# Nanobody mutations against a bacterial GIY-YIG domain-containing protein

Target sequence, from a bacterial GIY-YIG domain-containing protein (possibly one domain of it): MHYVYILKSEKDNRLYIGYSSDLKNRIKDHNEGLVGATKHRRPLELIYYEAYNDKKLAREREIQLKKFGSSYQGLIKRLKLK

Starting binder, a 122-residue nanobody (VHH): QVQLVESGGGSAQPGGSLRLSCAVSGSINSNTALGWFRQAPGKQRELVARITVFIDYENYADSVKGRFTISRDNGWNTVYLQSNSLKPEDSAVYYCNVKFIGTANNPLYDYWGQGTQVTVSS

Predicted starting complex, target first:
Amino acid sequence: MHYVYILKSEKDNRLYIGYSSDLKNRIKDHNEGLVGATKHRRPLELIYYEAYNDKKLAREREIQLKKFGSSYQGLIKRLKLK
Amino acid sequence: QVQLVESGGGSAQPGGSLRLSCAVSGSINSNTALGWFRQAPGKQRELVARITVFIDYENYADSVKGRFTISRDNGWNTVYLQSNSLKPEDSAVYYCNVKFIGTANNPLYDYWGQGTQVTVSS
Repeated sequence: MHYVYILKSEKDNRLYIGYSSDLKNRIKDHNEGLVGATKHRRPLELIYYEAYNDKKLAREREIQLKKFGSSYQGLIKRLKLK
Repeated sequence: QVQLVESGGGSAQPGGSLRLSCAVSGSINSNTALGWFRQAPGKQRELVARITVFIDYENYADSVKGRFTISRDNGWNTVYLQSNSLKPEDSAVYYCNVKFIGTANNPLYDYWGQGTQVTVSS
């Protein structure tokens, strides 16, 4: 399975959008300080994920969310993260 | 709907231990995170420890890492916080929390207990 996920930083309350085929180990890496983008934002909470059986679909979804356009804004509204 | 009841709070000496319990009633699933937060007077509520069920991962605040351990029973009917090597800075109201991780069609849901006081003498 291929996951597109959103973490919330408990330090700054801001989000991080990522992709992984191994979500458990990826979240562990974030919280152990092994991911540069989130190293200083720990601890990080998994708040949302989408599962795809096709890596290409998961990567396309991640790209769309990272544009912070209507797909992102619709998701943020639905999750009540304004 | 989920209901949460904390217990096991009280007074401790510095270096002492307390075991907090949270009774969880209602249905939870693999898209759930369970945890403990705390709030000292005049401060914001902060994460202490959390288990994310789906990925079986425990997350700890830096201030409690190595001293506190979150755990649960096999049925997720009770979540525990074993709080060792207590310091006066650990004095706070401790809250149990259940959060349903969001999916494509579902919003987040948060449930909170009413809290249990932990007081560590200075």

The target site comprises helical residues (Leu23, Lys24, Ile27, Lys28, Asn31, Arg78, Leu79), a strand from Glu45 to Glu50, and loop residues (Glu10, Pro43, Lys80, Leu81). Numbering is sequential along each chain and follows no antibody scheme. All structures and binding effects are model predictions, and experiments might show otherwise.

The starting nanobody has no reliable placement on the target. Each round mutates the best design so far and is compared with it.

## Round 1: G102I

G102I, in CDR3, lowers predicted affinity. A bulky, branched side chain replaces glycine, but neither design docks convincingly, so contacts cannot explain the decline. The starting design stays.

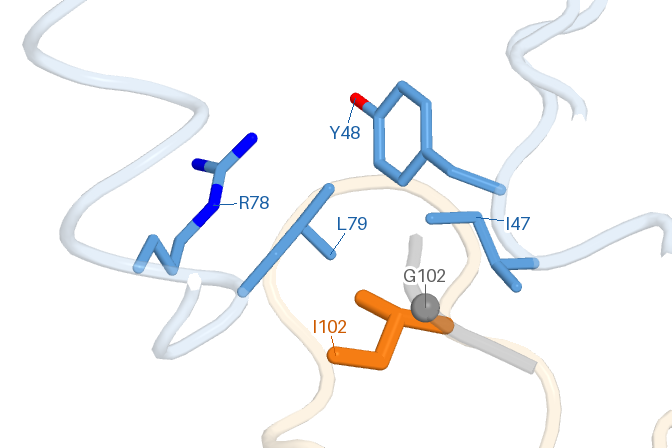
G102I near target Ile47, Tyr48, Arg78 and Leu79, with the old side chain gray, the new one orange and target residues blue. Each close-up shows one of several predicted models, with close polar atoms joined by dashes; the description keeps to bonds found in a majority of the models.

## Round 2: R50Y and F54D

With R50Y and F54D together in CDR2, the modelled interaction gets weaker. The pair removes a positive charge, adds a negative one and relocates an aromatic ring. Placement remains uncertain and the two effects cannot be separated. Both are discarded.

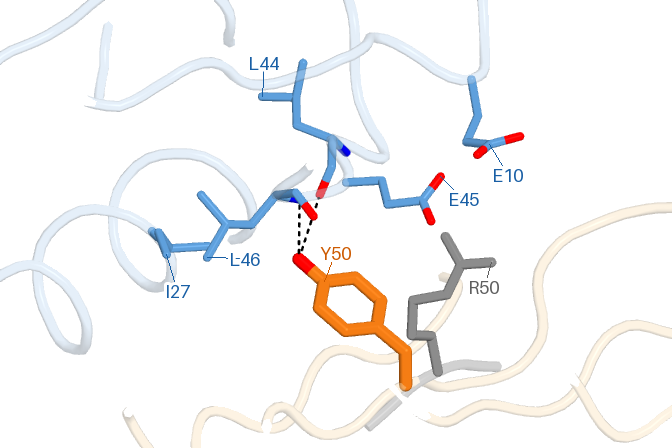
R50Y with target Glu10, Ile27, Leu44, Glu45 and Leu46.

## Round 3: K99Y

K99Y, in CDR3, leaves predicted affinity about the same. Whereas the lysine has no dependable contacts to assess, the tyrosine hydrogen-bonds to the backbone of target Leu46. That bond brings no clear advantage, and Lys99 remains.

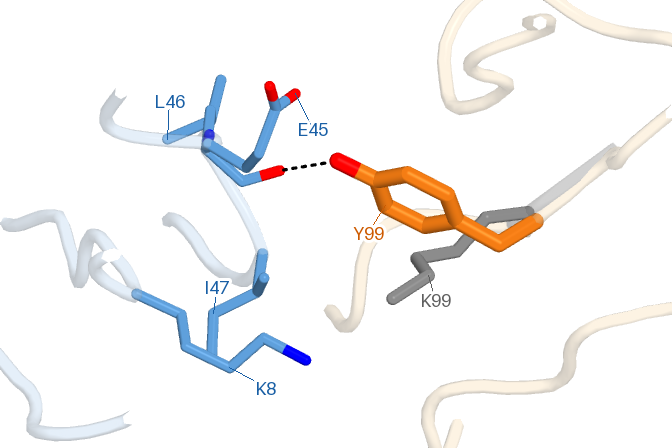
K99Y with target Lys8, Glu45, Leu46 and Ile47.

## Round 4: N31L

N31L, in the binder's CDR1, makes the nanobody less likely to bind, by the model. Leucine is close to asparagine in size but lacks its hydrogen-bonding amide. With neither design reliably placed, the cause is unclear. The starting design is retained.

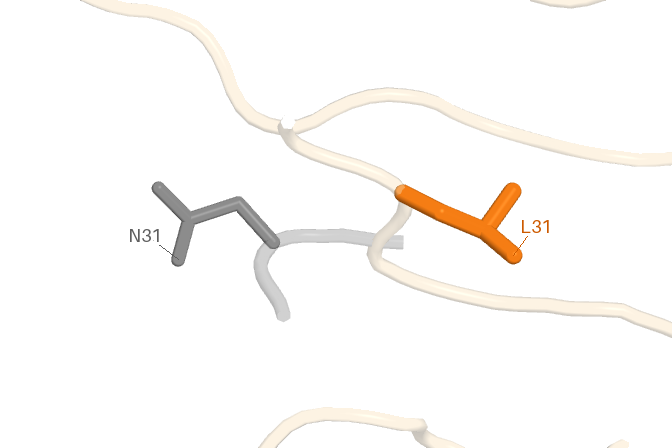
N31L, with the old binder laid onto the new pose and no target residue close enough to draw.

## Round 5: G102A

G102A strengthens the modelled interaction, and the previously unplaced CDR3 position now has defined contacts. Ala102 forms a main-chain hydrogen bond with the backbone of target Ile47 and rests against target Tyr48 and Leu79. A methyl group may steady the loop while fitting a space too tight for isoleucine. This becomes the best design so far.

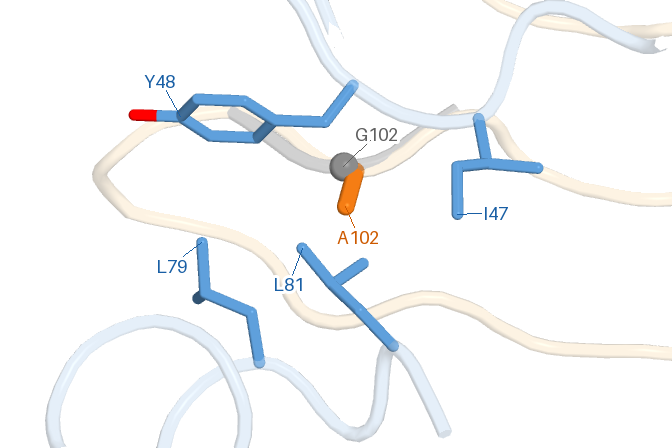
G102A with target Ile47, Tyr48, Leu79 and Leu81.

## Round 6: P107G

Predicted affinity is lower with P107G in CDR3. Proline lies against target Leu79 and Lys80, whereas glycine only grazes Leu79. Two backbone hydrogen bonds also disappear, from binder Ala104 to target Arg78 and from binder Leu108 to target Leu79, although binder Arg50 gains a salt bridge to target Glu10. The ring probably both supplies contact and holds the loop in shape. Pro107 stays.

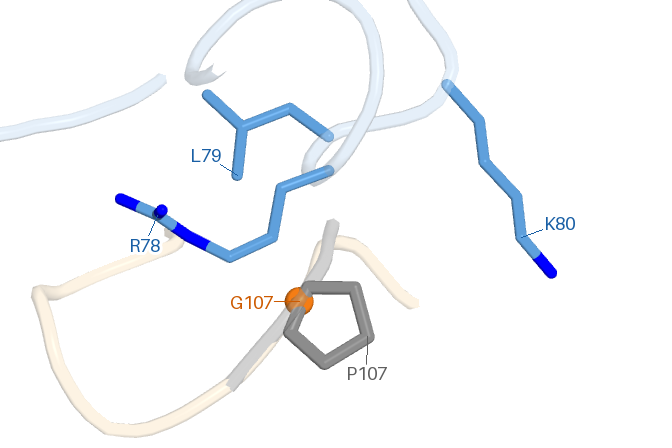
P107G with target Arg78, Leu79 and Lys80.

## Round 7: T103Y

The modelled interaction weakens with T103Y in CDR3. Threonine and tyrosine both contact target Tyr49, so the larger ring finds no new partner, and binder Asn105 gains a hydrogen bond to target Arg78. These contacts do not account for the decline. The mutation is dropped.

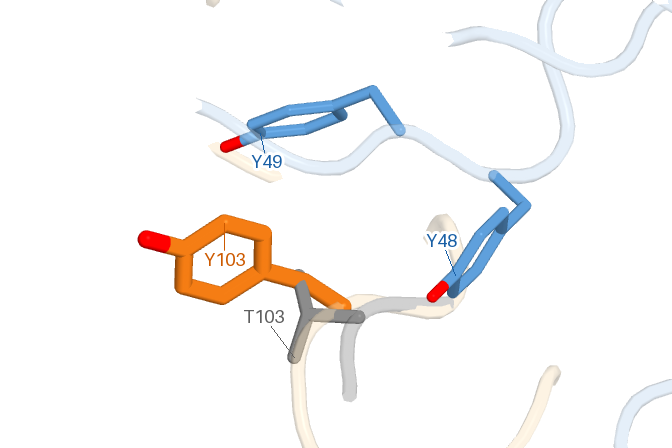
T103Y with target Tyr48 and Tyr49.

## Round 8: K99L

K99L makes the nanobody far more likely to bind, by the model. Lysine lies along target Glu45 and forms a salt bridge with it, while leucine makes only light contact with target Glu45, Leu46 and Ile47. The contacts alone do not explain so large a gain. Tyrosine also removes the charge but gives no benefit in round 3, so leucine's compact, nonpolar shape may be what suits this spot beside the strand. K99L is carried forward.

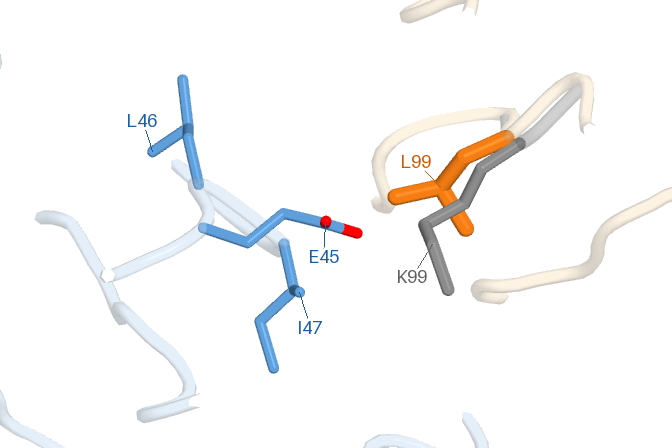
K99L with target Glu45, Leu46 and Ile47.

## Round 9: A104P

A104P, in CDR3, raises predicted affinity. Proline preserves alanine's backbone hydrogen bond to target Arg78 and adds packing against target Tyr48 and Glu50, though binder Ala102 loses contact with target Leu79. The ring plausibly fills space while stiffening the loop. It joins G102A and K99L in the best design so far.

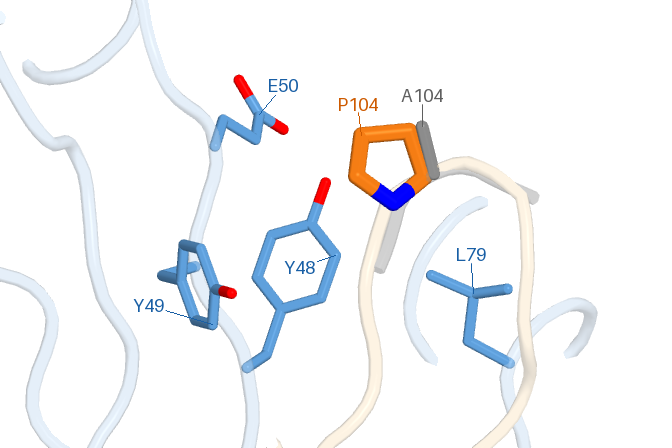
A104P with target Tyr48, Tyr49, Glu50 and Leu79.

## Round 10: T32I and F54T

Combining T32I in CDR1 with F54T in CDR2 gives a stronger modelled interaction. Binder position 32 has no persistent target contact before or after. Phe54 sits against target Leu23 and Leu46, whereas Thr54 meets target Tyr49.

Binder Ile55 now reaches target Leu23, the backbone of binder Asp56 hydrogen-bonds to target Lys24, and framework Phe37 touches target Glu10. Framework Leu47 leaves target Glu10 and Glu45, and binder Asn59 loses its hydrogen bond to target Asn31. CDR2 appears to resettle against the helix, but neither mutation can be credited alone. Both are kept.

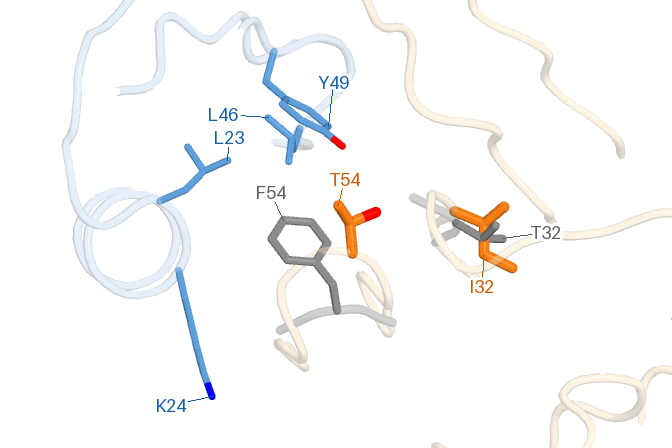
F54T and T32I with target Leu23, Lys24, Leu46 and Tyr49.

## Round 11: T103L and L108E

Predicted affinity is much lower when CDR3 carries both T103L and L108E. Leu103 contacts target Tyr49 as threonine does. Glu108 retains leucine's backbone bond to target Leu79 and its contacts with target Ile47 and Leu81, but loses target Lys80. Binder Asp56 also loses its salt bridge to target Lys24, and binder Pro104 its contact with target Glu50. A carboxylate among nonpolar side chains is probably costly, though either mutation could contribute. Neither is adopted.

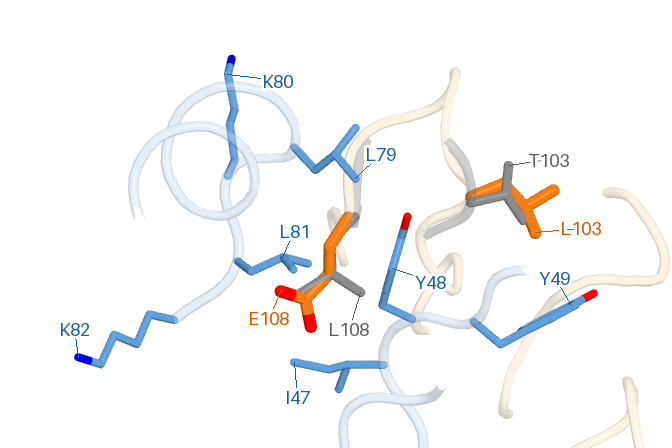
L108E and T103L with target Ile47, Tyr48, Tyr49, Leu79, Lys80, Leu81 and Lys82.

## Round 12: R50Y

On its own, R50Y greatly weakens the modelled interaction. Binder Arg50 both touches target Glu45 and forms a salt bridge with it; neutral tyrosine keeps only the contact. Binder Asp56 loses both of its bonds to target Lys24, and binder Tyr57 shifts from target Ile27 to Asn31. Binder Leu47 and Asn59 regain target Glu10 and Asn31, respectively. The arginine salt bridge may therefore help position the rest of CDR2, and Arg50 is retained.

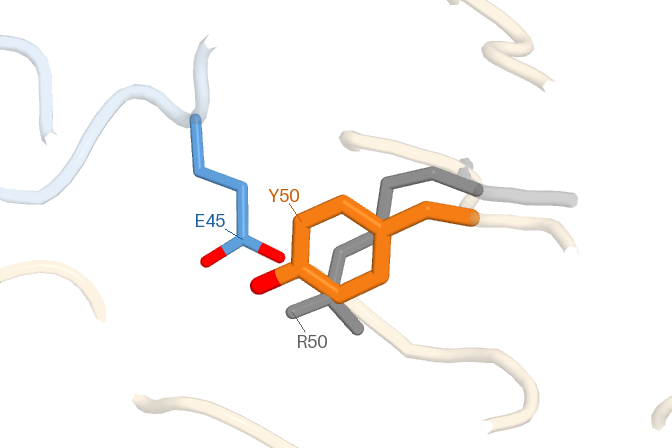
R50Y with target Glu45.

## Round 13: A102M

With A102M the design is far less likely to bind, by the model. Methionine keeps alanine's backbone bonds to target Ile47 and Tyr49 and its contact with Tyr48, and also reaches target Leu75, Arg78 and Leu79. The backbone of binder Thr103 gains a bond to target Arg78.

However, binder Pro107 and Leu108 lose their packing and backbone bond, respectively, with target Leu79, and the salt bridge from binder Asp56 to target Lys24 breaks. The long side chain seems to win its contacts by displacing others. Ala102 stays.

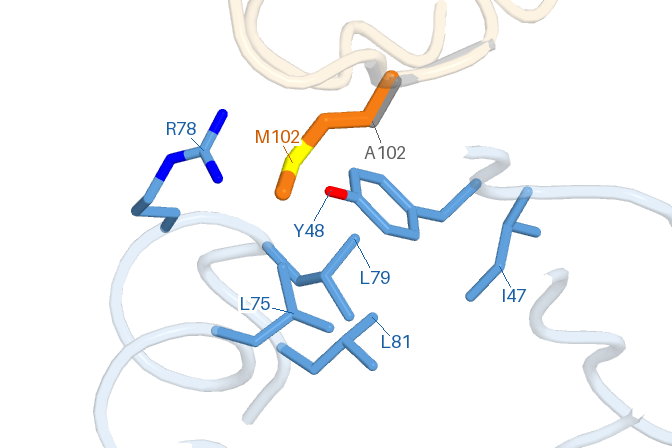
A102M with target Ile47, Tyr48, Leu75, Arg78, Leu79 and Leu81.

## Round 14: Y57E

Y57E, in CDR2, reduces predicted affinity. Tyrosine covers Ile27 and Lys28 of the target helix, while glutamate merely brushes these and target Asn31, forming no salt bridge with the lysine. Binder Asn59 picks up target Asn31, and binder Leu47 replaces Phe37 at target Glu10. A broad ring apparently suits this surface better than a negative charge. Tyr57 remains.

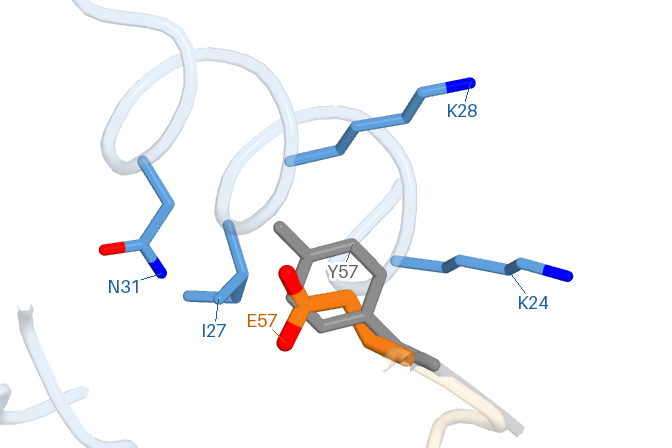
Y57E with target Lys24, Ile27, Lys28 and Asn31.

## Round 15: Y109S

The modelled interaction is essentially unchanged by Y109S in CDR3. Tyrosine only skims target Lys80, and serine makes no lasting contact, which suggests a peripheral position. The best design so far keeps Tyr109.

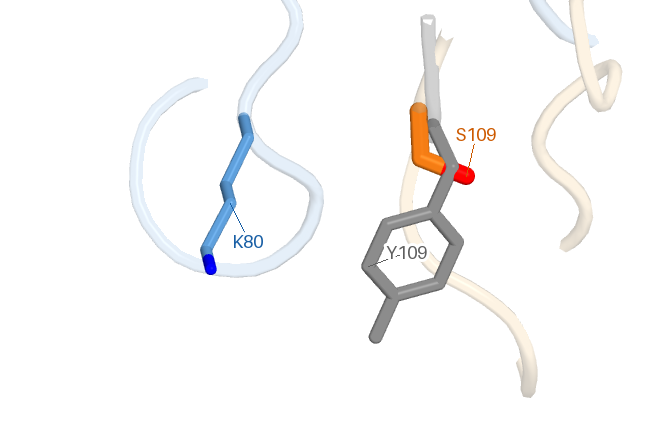
Y109S with target Lys80.

## Round 16: R50K and A102D

R50K together with A102D sharply lowers predicted affinity. The nanobody can no longer be placed with confidence, so nothing dependable replaces the salt bridge from binder Arg50 to target Glu45 or the pairing of binder Ala102 with the target strand. Lysine keeps the charge but has less reach than arginine, and aspartate brings charge to a largely nonpolar spot. Either could be responsible, and both are discarded.

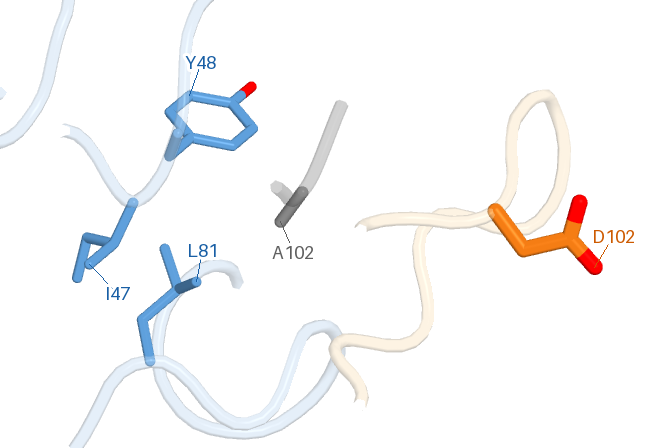
A102D, with the variant laid onto the earlier design's pose, near target Ile47, Tyr48 and Leu81.

## Round 17: L108A

L108A yields a weaker modelled interaction. Alanine retains the backbone bond to target Leu79 but gives up leucine's packing against target Ile47, Lys80 and Leu81. This suggests that the nonpolar side chain matters beyond the main-chain bond. Leu108 is kept.

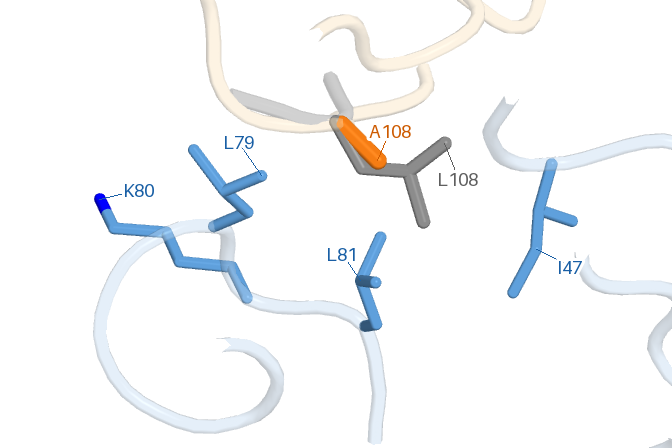
L108A with target Ile47, Leu79, Lys80 and Leu81.

## The final design

The best design overall comes from round 10 and carries T32I, F54T, K99L, G102A and A104P. Its predicted affinity is far higher than at the start, and its interface is confidently modelled.

Final sequence: QVQLVESGGGSAQPGGSLRLSCAVSGSINSNIALGWFRQAPGKQRELVARITVTIDYENYADSVKGRFTISRDNGWNTVYLQSNSLKPEDSAVYYCNVLFIATPNNPLYDYWGQGTQVTVSS

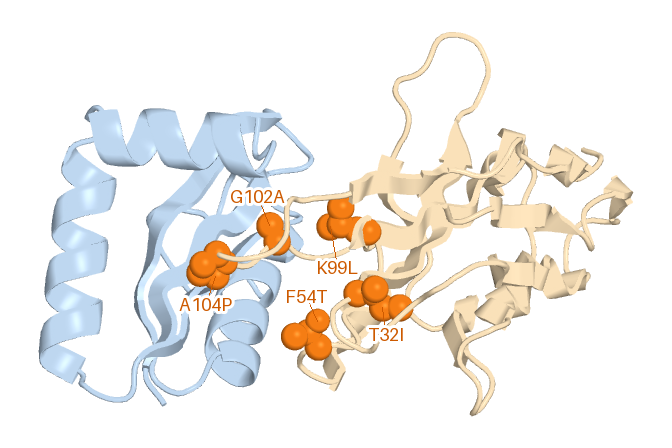
The whole final complex, with the target pale blue, the binder pale orange and side chains that differ from the start as orange spheres.

## What the target wants from a binder

The predictions favor a CDR3 that pairs with the target strand at Ile47 and Tyr49 through the backbone of a small alanine at binder position 102. Around it they favor compact, nonpolar leucine at 99, prolines at 104 and 107, and leucine at 108 to cover target Ile47, Lys80 and Leu81. Binder Ile101 also lies on the strand, though it is never varied.

In CDR2, the predictions favor arginine at 50 opposite target Glu45 and an aromatic ring at 57 over target Ile27 and Lys28. Binder Ile55 and Asp56, also unvaried, add packing at target Leu23 and a salt bridge to target Lys24. Ile32 and Thr54 are supported only as a pair, and position 109 tolerates serine.

The changes to avoid, by the model, are bulk at binder position 102, tyrosine at 50 or 103, glutamate at 57, glycine at 107 and alanine at 108. Acidic residues at 102 and 108 are suspect but appear only in double mutants. An added contact is not enough on its own, particularly when it comes at the expense of the backbone bond to target Leu79 or the salt bridge to target Lys24.